Side-chain chemistry of a minibinder against a Prevotellaceae von Willebrand factor type A domain protein

A site built largely from loops poses a chemical problem: it mixes exposed backbone, which can lose water on binding, with charged, aromatic and aliphatic side chains. The target, a von Willebrand factor type A domain protein from Prevotellaceae, presented such a surface to two helices of an 81-residue minibinder.

Target sequence: MTTEGQEKTTTLWVLLDVSNCMRGATIESARNVLQQYVLSQLMMSGLKISLITFGNTASLLTDEPSAIEEFQLPEEFTIGGMCNLSDALSLCNNLIAQDDKILLLTKGYTTDSYGNQNHILDNDCHVVMLDSSSNRVPVTLSSYFSGRLKVYNMKEESLKELSVNLKCVIK

Starting binder: HEDEDLSSSERRRRRRREIDRKFDELDEKLKEFVERFDERLEEALRRGGAGAADVVQDFREGFNGFYDQFAELERELERVA

Here is the predicted structure of the unmutated complex.
């Protein structure tokens, strides 16, 4: 068993919307999704996790990804600003490895313009549409991704599918 | 001093609730605005993309307005925090 053998460990990059539209119940719903359908389900998976929050600008929670077992969500998030997804993707793109996964939690009210050039190609990308019972994604959000975006809503069966798909090592 | 502190605390809580209502109203307006933007943009893209840049331009001032209004509410919140 290797203490150094995790040279190419996959990281799950969580991009959490903390803009003003997330105030109140919505940020609590995002926390619940992360705790119940992500962190608890990926225990002992061998994945690492990193959290980027974004409002007007994106912020990385820690300098390095953590093992899922060691990761703790902040007790509170500072909510503010507009949903600058472009900044979050730009920050993520500077750090992400080819085999890493992306999980975006948002209401989809991105304020960046259509045609932004920050795309994350070839990664396994997932979005949870908060406060939604459908998988409809605004064009402004989907335009940041090259068609490899898996979409989830707040229905229990959809969130269970998220858990299953995040555990999938190959696809 | 105690009566003034209690009255001051109640004014602060009342102001905070007022600010929270303004956030909720602005959030609902932004939601409606984004839905209209997305509908217009989706239509332009369905027609081969002609006019997509015009839709973005038409909505830019509105997005800037929401940014400014939210920033002002954030400043108001800081003053009562």
């Amino acid at each position: 068993m290797t203490t150094e053998g995790q040279e190419k460990t996959t990281t799950l990059w969580v991009l959490l919307d903390v803009s003003n539209c997330m105030r109140g119940a919505t940020i609590e719903s995002a926390r619940n999704v992360l705790q119940q359908y992500v962190l608890s389900q990926l225990m002992m998976s061998g994945l690492k996790i990193s959290l980027i929050t974004f409002g007007n600008t994106a912020s990385l929670l820690t300098d390095e990804p953590s093992a899922i077992e060691e990761f703790q969500l902040p007790e509170e998030f500072t909510i503010g600003g507009m949903c600058n997804l472009s900044d979050a993707l730009s920050l993520c793109n500077n750090l992400i490895a080819q085999d890493d996964k992306i999980l975006l939690l948002t209401k989809g009210y991105t304020t960046d313009s259509y045609g932004n050039q920050n795309h994350i190609l070839d990664n396994d990308c997932h979005v949870v549409m908060l406060d939604s019972s459908s998988n409809r994604v605004p064009v402004t959000l989907s335009s940041y991704f090259s068609g490899r975006l898996k979409v989830y809503n707040m229905k229990e069966e959809s969130l269970k599918e998220l858990s299953v798909n995040l555990k999938c090592v190959i696809k | 001093h105690e009566d003034e502190d209690l009255s001051s605390s109640e004014r602060r809580r009342r102001r905070r609730r007022e600010i929270d209502r303004k956030f909720d109203e602005l959030d609902e307006k932004l939601k409606e605005f984004v839905e209209r933007f997305d509908e217009r943009l989706e239509e332009a893209l369905r027609r081969g993309g002609a006019g997509a840049a015009d839709v973005v331009q038409d909505f830019r001032e509105g997005f800037n307005g929401f940014y400014d209004q939210f920033a002002e509410l954030e400043r108001e919140l800081e003053r009562v925090a």

All structures and binding effects described here were predicted, not measured. Each candidate carried one swap in the binder and was compared with the incumbent, the best design up to that point.

(1) For F66M, the model predicted greatly impaired binding. The second-helix phenylalanine had only grazed target M82, and methionine found no lasting contact, although binder F63 now reached M82. The contacts do not explain so large a loss.

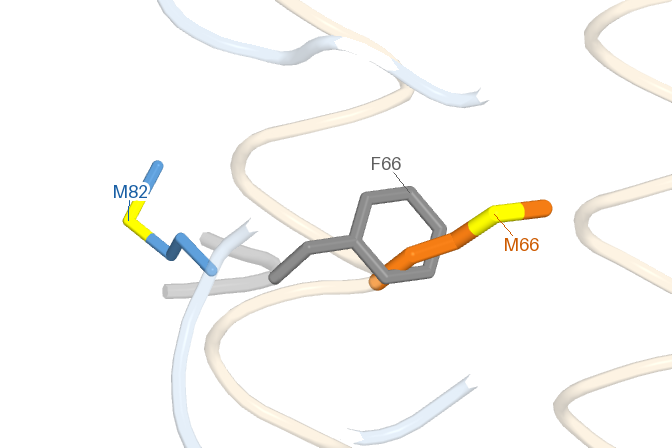
F66M near target M82, with the old side chain gray, the new one orange and target residues blue. Only one of the repeated predictions is pictured each time, with dashes for its possible hydrogen bonds; the discussion ignores those that don't recur across predictions.

(2) With L41Y, computed affinity fell far below the incumbent's. The first-helix leucine had rested against target Y114, whereas the variant could not be placed reliably on the target. The larger ring may not have fitted there.

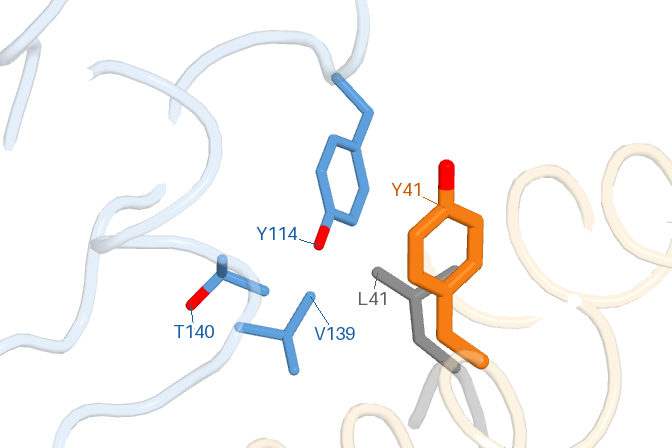
L41Y with target Y114, V139 and T140.

(3) V56N was predicted to make a tighter binder, and it became the incumbent. Valine, in the second helix, had simply touched target Y114. Asparagine kept that contact, reached target S113 and hydrogen-bonded to the Y114 backbone, while binder F59 and F63 gained contacts with target T111 and M82, respectively. A compact amide apparently suited this loop's exposed backbone.

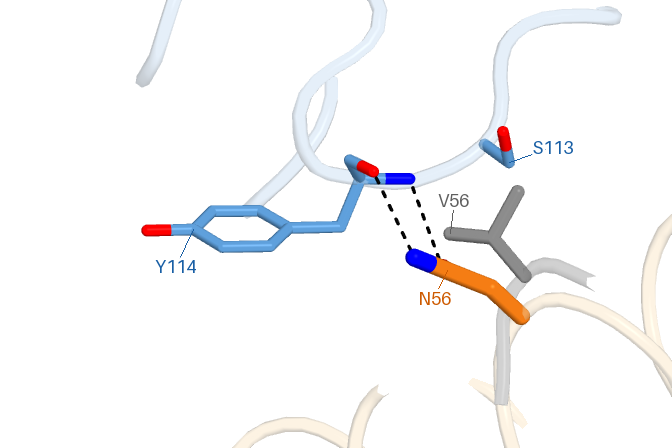
V56N with target S113 and Y114.

(4) R60Q produced essentially unaltered binding in the model and was not kept. Glutamine preserved arginine's hydrogen bond to target S113, suggesting that the positive charge was dispensable, though binder N56 no longer lay against target Y114.

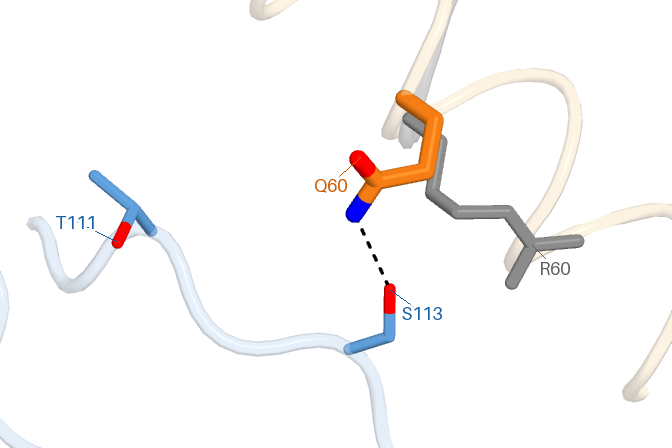
R60Q with target T111 and S113.

(5) Under N56H, predicted affinity went down. Histidine still touched target Y114 but lost the backbone hydrogen bond and the S113 contact, and the contacts gained by binder F59 and F63 in candidate 3 disappeared. Polarity alone seemed insufficient without asparagine's size and geometry.

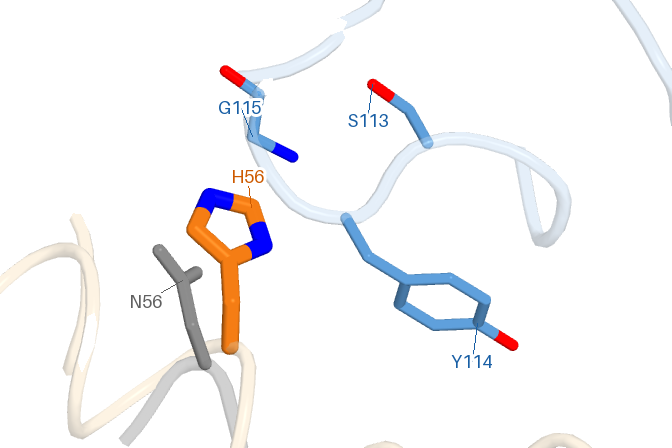
N56H with target S113, Y114 and G115.

(6) The prediction for L45D was severely impaired binding. Leucine, in the first helix, had lain against target Y114, which aspartate scarcely reached. Binder L41 also lost target V139, and binder N56 lost target S113. A short, charged side chain was probably a poor cover for the aromatic ring.

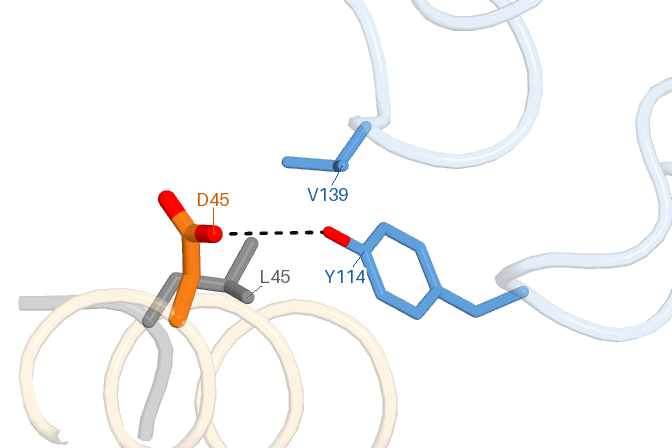
L45D with target Y114 and V139.

(7) The F23W variant had far lower modelled affinity than the incumbent. The first-helix phenylalanine had leaned on target N20 and R23, but with tryptophan no dependable binding arrangement emerged. The bulkier ring may have exceeded the space available.

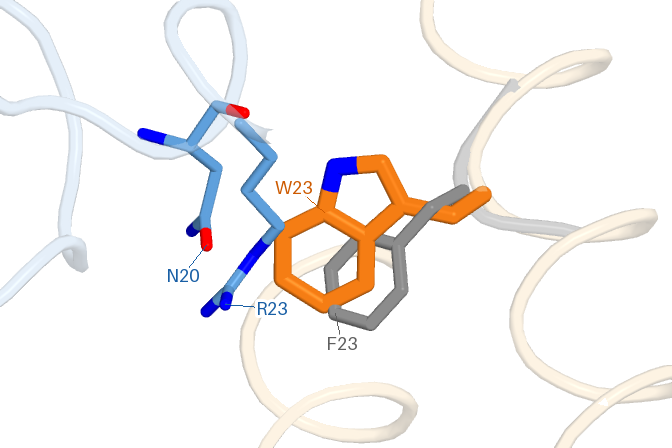
F23W laid onto the earlier design's pose, with target N20 and R23.

(8) D27N was expected to make a tighter binder, and it was carried forward. Aspartate, in the first helix, had touched target C21 and formed a salt bridge with target K107. Asparagine kept the C21 contact and traded the bridge for a hydrogen bond to the target N20 backbone. Elsewhere, binder L30 gained contact with target M82, while binder E74 lay less closely against target N20. Unlike a carboxylate, an amide can donate to a backbone carbonyl, which may explain the gain.

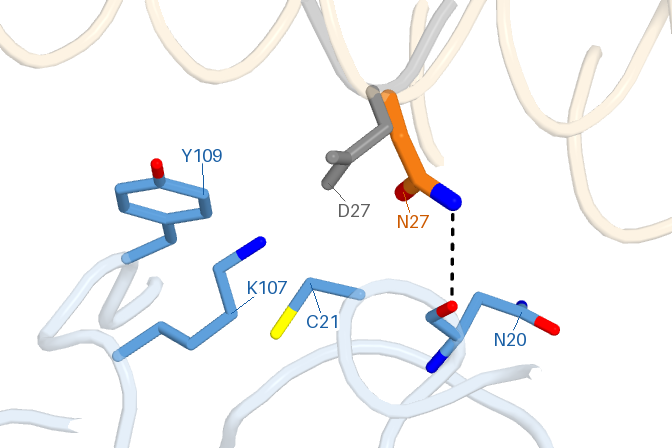
D27N with target N20, C21, K107 and Y109.

(9) What E42Y produced was about the same predicted binding, so the incumbent stayed. Tyrosine retained glutamate's contact with target V139 but gave up its salt bridge to target R136, and binder L30 lost target M82. The bridge seemed to contribute little overall.

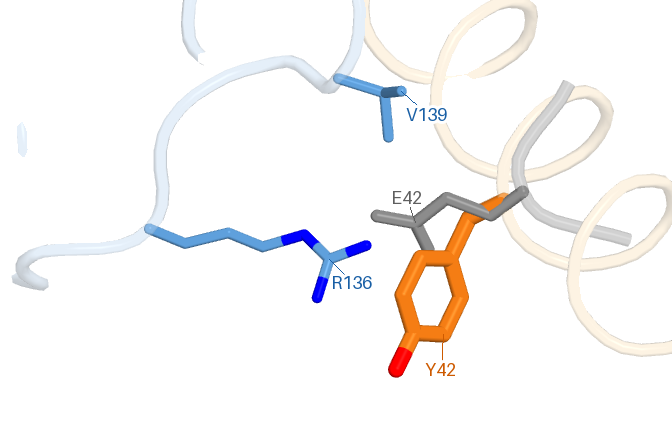
E42Y with target R136 and V139.

(10) Under V34Y, computed affinity went up, making this candidate the incumbent. Valine, in the first helix, had only rested against target Y109. Tyrosine did so too and added hydrogen bonds to the backbone of Y109 and T110, while binder F59 reached target S113. The ring plausibly carried its hydroxyl to polar groups that valine could not engage.

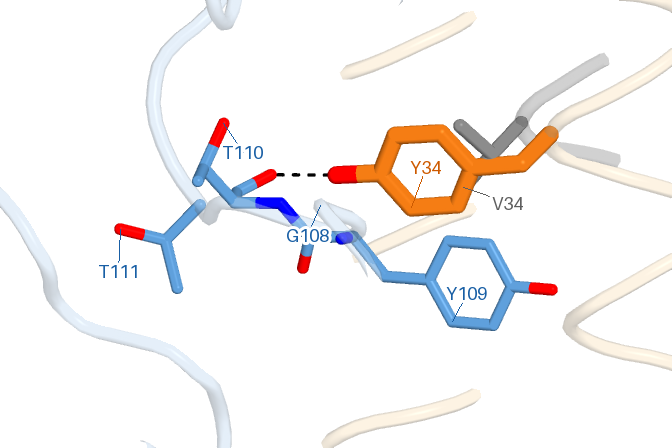
V34Y with target G108, Y109, T110 and T111.

(11) For F23D, the model indicated greatly impaired binding. Aspartate replaced the ring's contact with target R23 by a salt bridge. Binder Y34 also shifted, losing its bond to the target Y109 backbone while gaining one to T110 and touching P138. Together with F23W, this suggested a need for a nonpolar surface of about phenylalanine's size, which charge pairing could not replace.

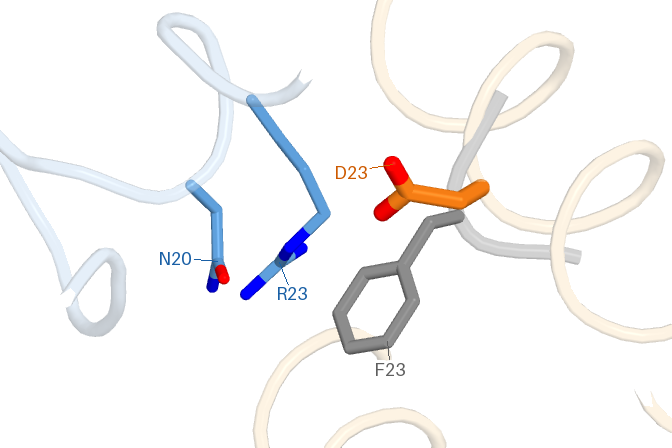
F23D with target N20 and R23.

(12) With F37M, predicted affinity roughly matched the incumbent's, and the swap was not retained. Phenylalanine had touched target T140, whereas methionine had no persistent partner on the target. That contact therefore appeared to be peripheral.

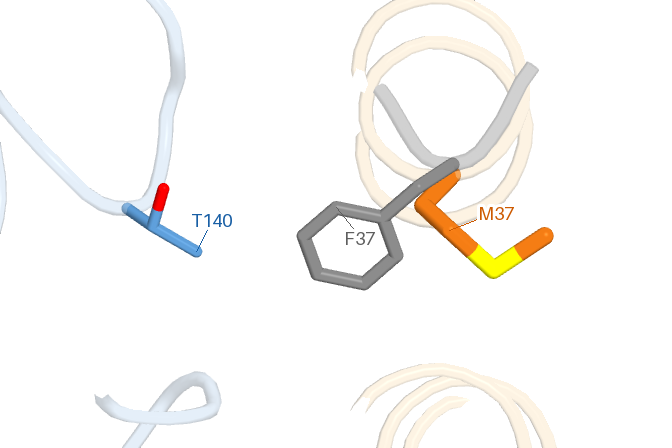
F37M with target T140.

(13) E42D likely made the binder neither tighter nor looser, by prediction, and was set aside. The shorter acid lost the salt bridge to target R136 and only brushed V139, and binder D38 lost its hydrogen bond to the V139 backbone. As with E42Y, this edge of the interface seemed tolerant.

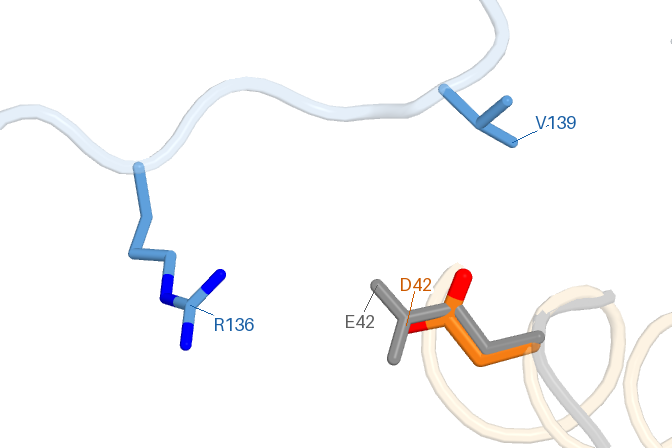
E42D with target R136 and V139.

(14) L30E produced little change in computed binding and was not adopted. Leucine had contacted target M82 and Y109, and glutamate kept only Y109. A new hydrogen bond from binder R60 to the target T111 backbone may have offset the loss.

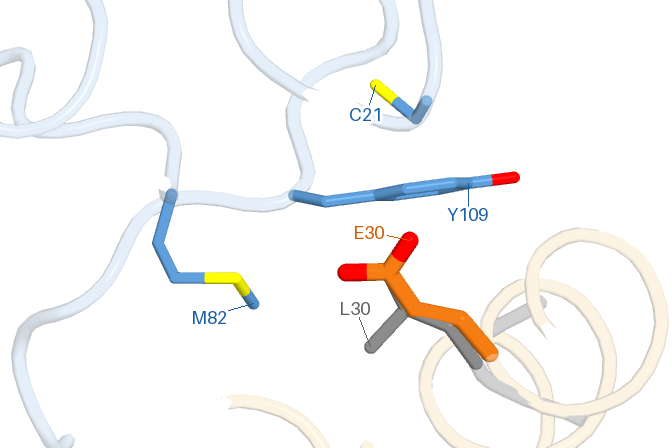
L30E with target C21, M82 and Y109.

(15) Under E74Y, predicted affinity dropped sharply. The second-helix glutamate had hydrogen-bonded to target N20 and the G81 backbone. Tyrosine kept the N20 bond but exchanged G81 for the I79 backbone and lay against G80. Binder D20 gained a salt bridge to target R23, and binder Y34 shifted as in candidate 11. The longer side chain may have displaced the binder, at a cost the new contacts did not repay.

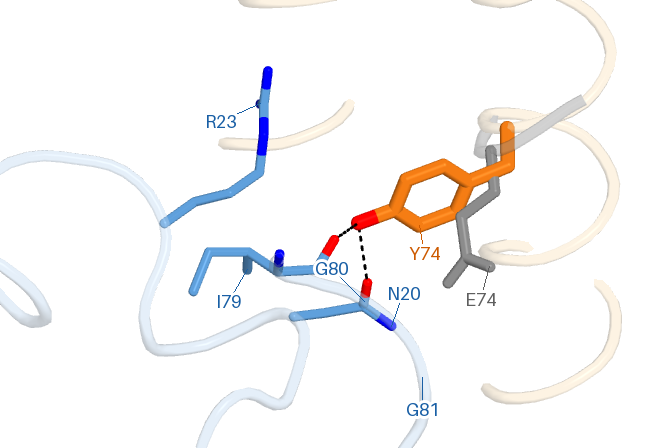
E74Y with target N20, R23, I79, G80 and G81.

(16) The model gave K31R essentially unaltered binding, and lysine was retained. Either long basic side chain could lie against target Y109. Binder D38, L41 and E42 all lost their contacts with target V139, which again suggested that this edge mattered little.

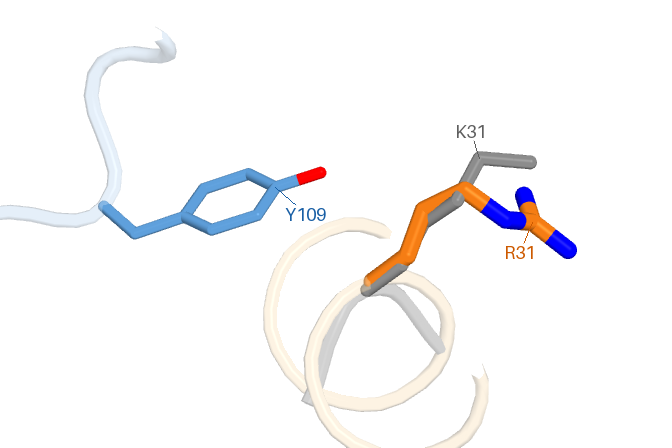
K31R with target Y109.

(17) The Y34L variant had lower predicted affinity than the incumbent. Leucine still touched target Y109 but could not hydrogen-bond to the Y109 and T110 backbone. Binder E35 gained contact with target Y109 as binder L30 and K31 lost it, and binder N56 lost target S113. Like valine, leucine offered only nonpolar contact, which pointed to a role for tyrosine's hydroxyl and reach.

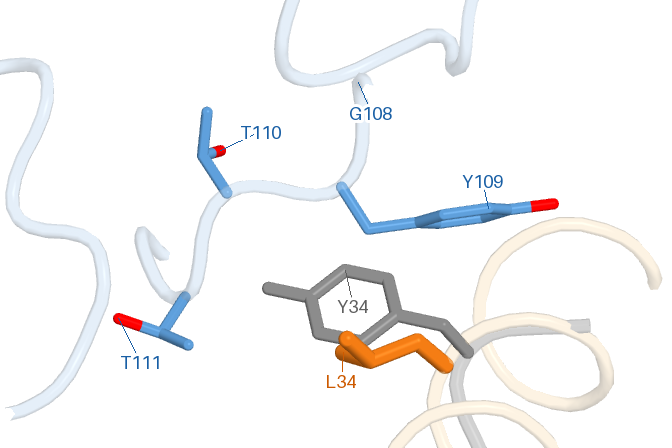
Y34L with target G108, Y109, T110 and T111.

The best design overall was candidate 10, carrying D27N+V34Y+V56N. Its predicted binding was far better than that of the starting design, and its interface was modelled with confidence.

Final binder: HEDEDLSSSERRRRRRREIDRKFDELNEKLKEFYERFDERLEEALRRGGAGAADVNQDFREGFNGFYDQFAELERELERVA

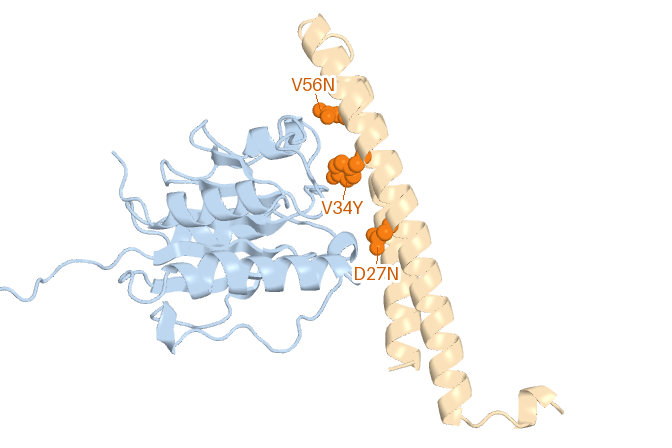
The final complex, with the target pale blue, the binder pale orange and the side chains changed by D27N+V34Y+V56N as orange spheres.

Taken together, the predictions favored neutral polar side chains that hydrogen-bond to the target's backbone: asparagine at binder position 27 for target N20, tyrosine at 34 for target Y109 and T110, and asparagine at 56 for target Y114. They also favored keeping binder E74 beside target N20 and G81, along with nonpolar cover from binder F23 on target R23 and from binder L41 and L45 on target Y114. Binder F66 was best left in place despite its slight contact. Binder F63, Y67 and F70 surrounded target M82 but were never varied, and binder positions 30, 31, 37, 42 and 60 tolerated the swaps tried.

The changes to avoid, on these predictions, were larger aromatic side chains at binder positions 23, 41 and 74, aspartate at 23 or 45, methionine at 66, and residues at 34 or 56 that cannot make the backbone hydrogen bonds. Salt bridges to target R23, K107 or R136 brought no evident advantage in the model.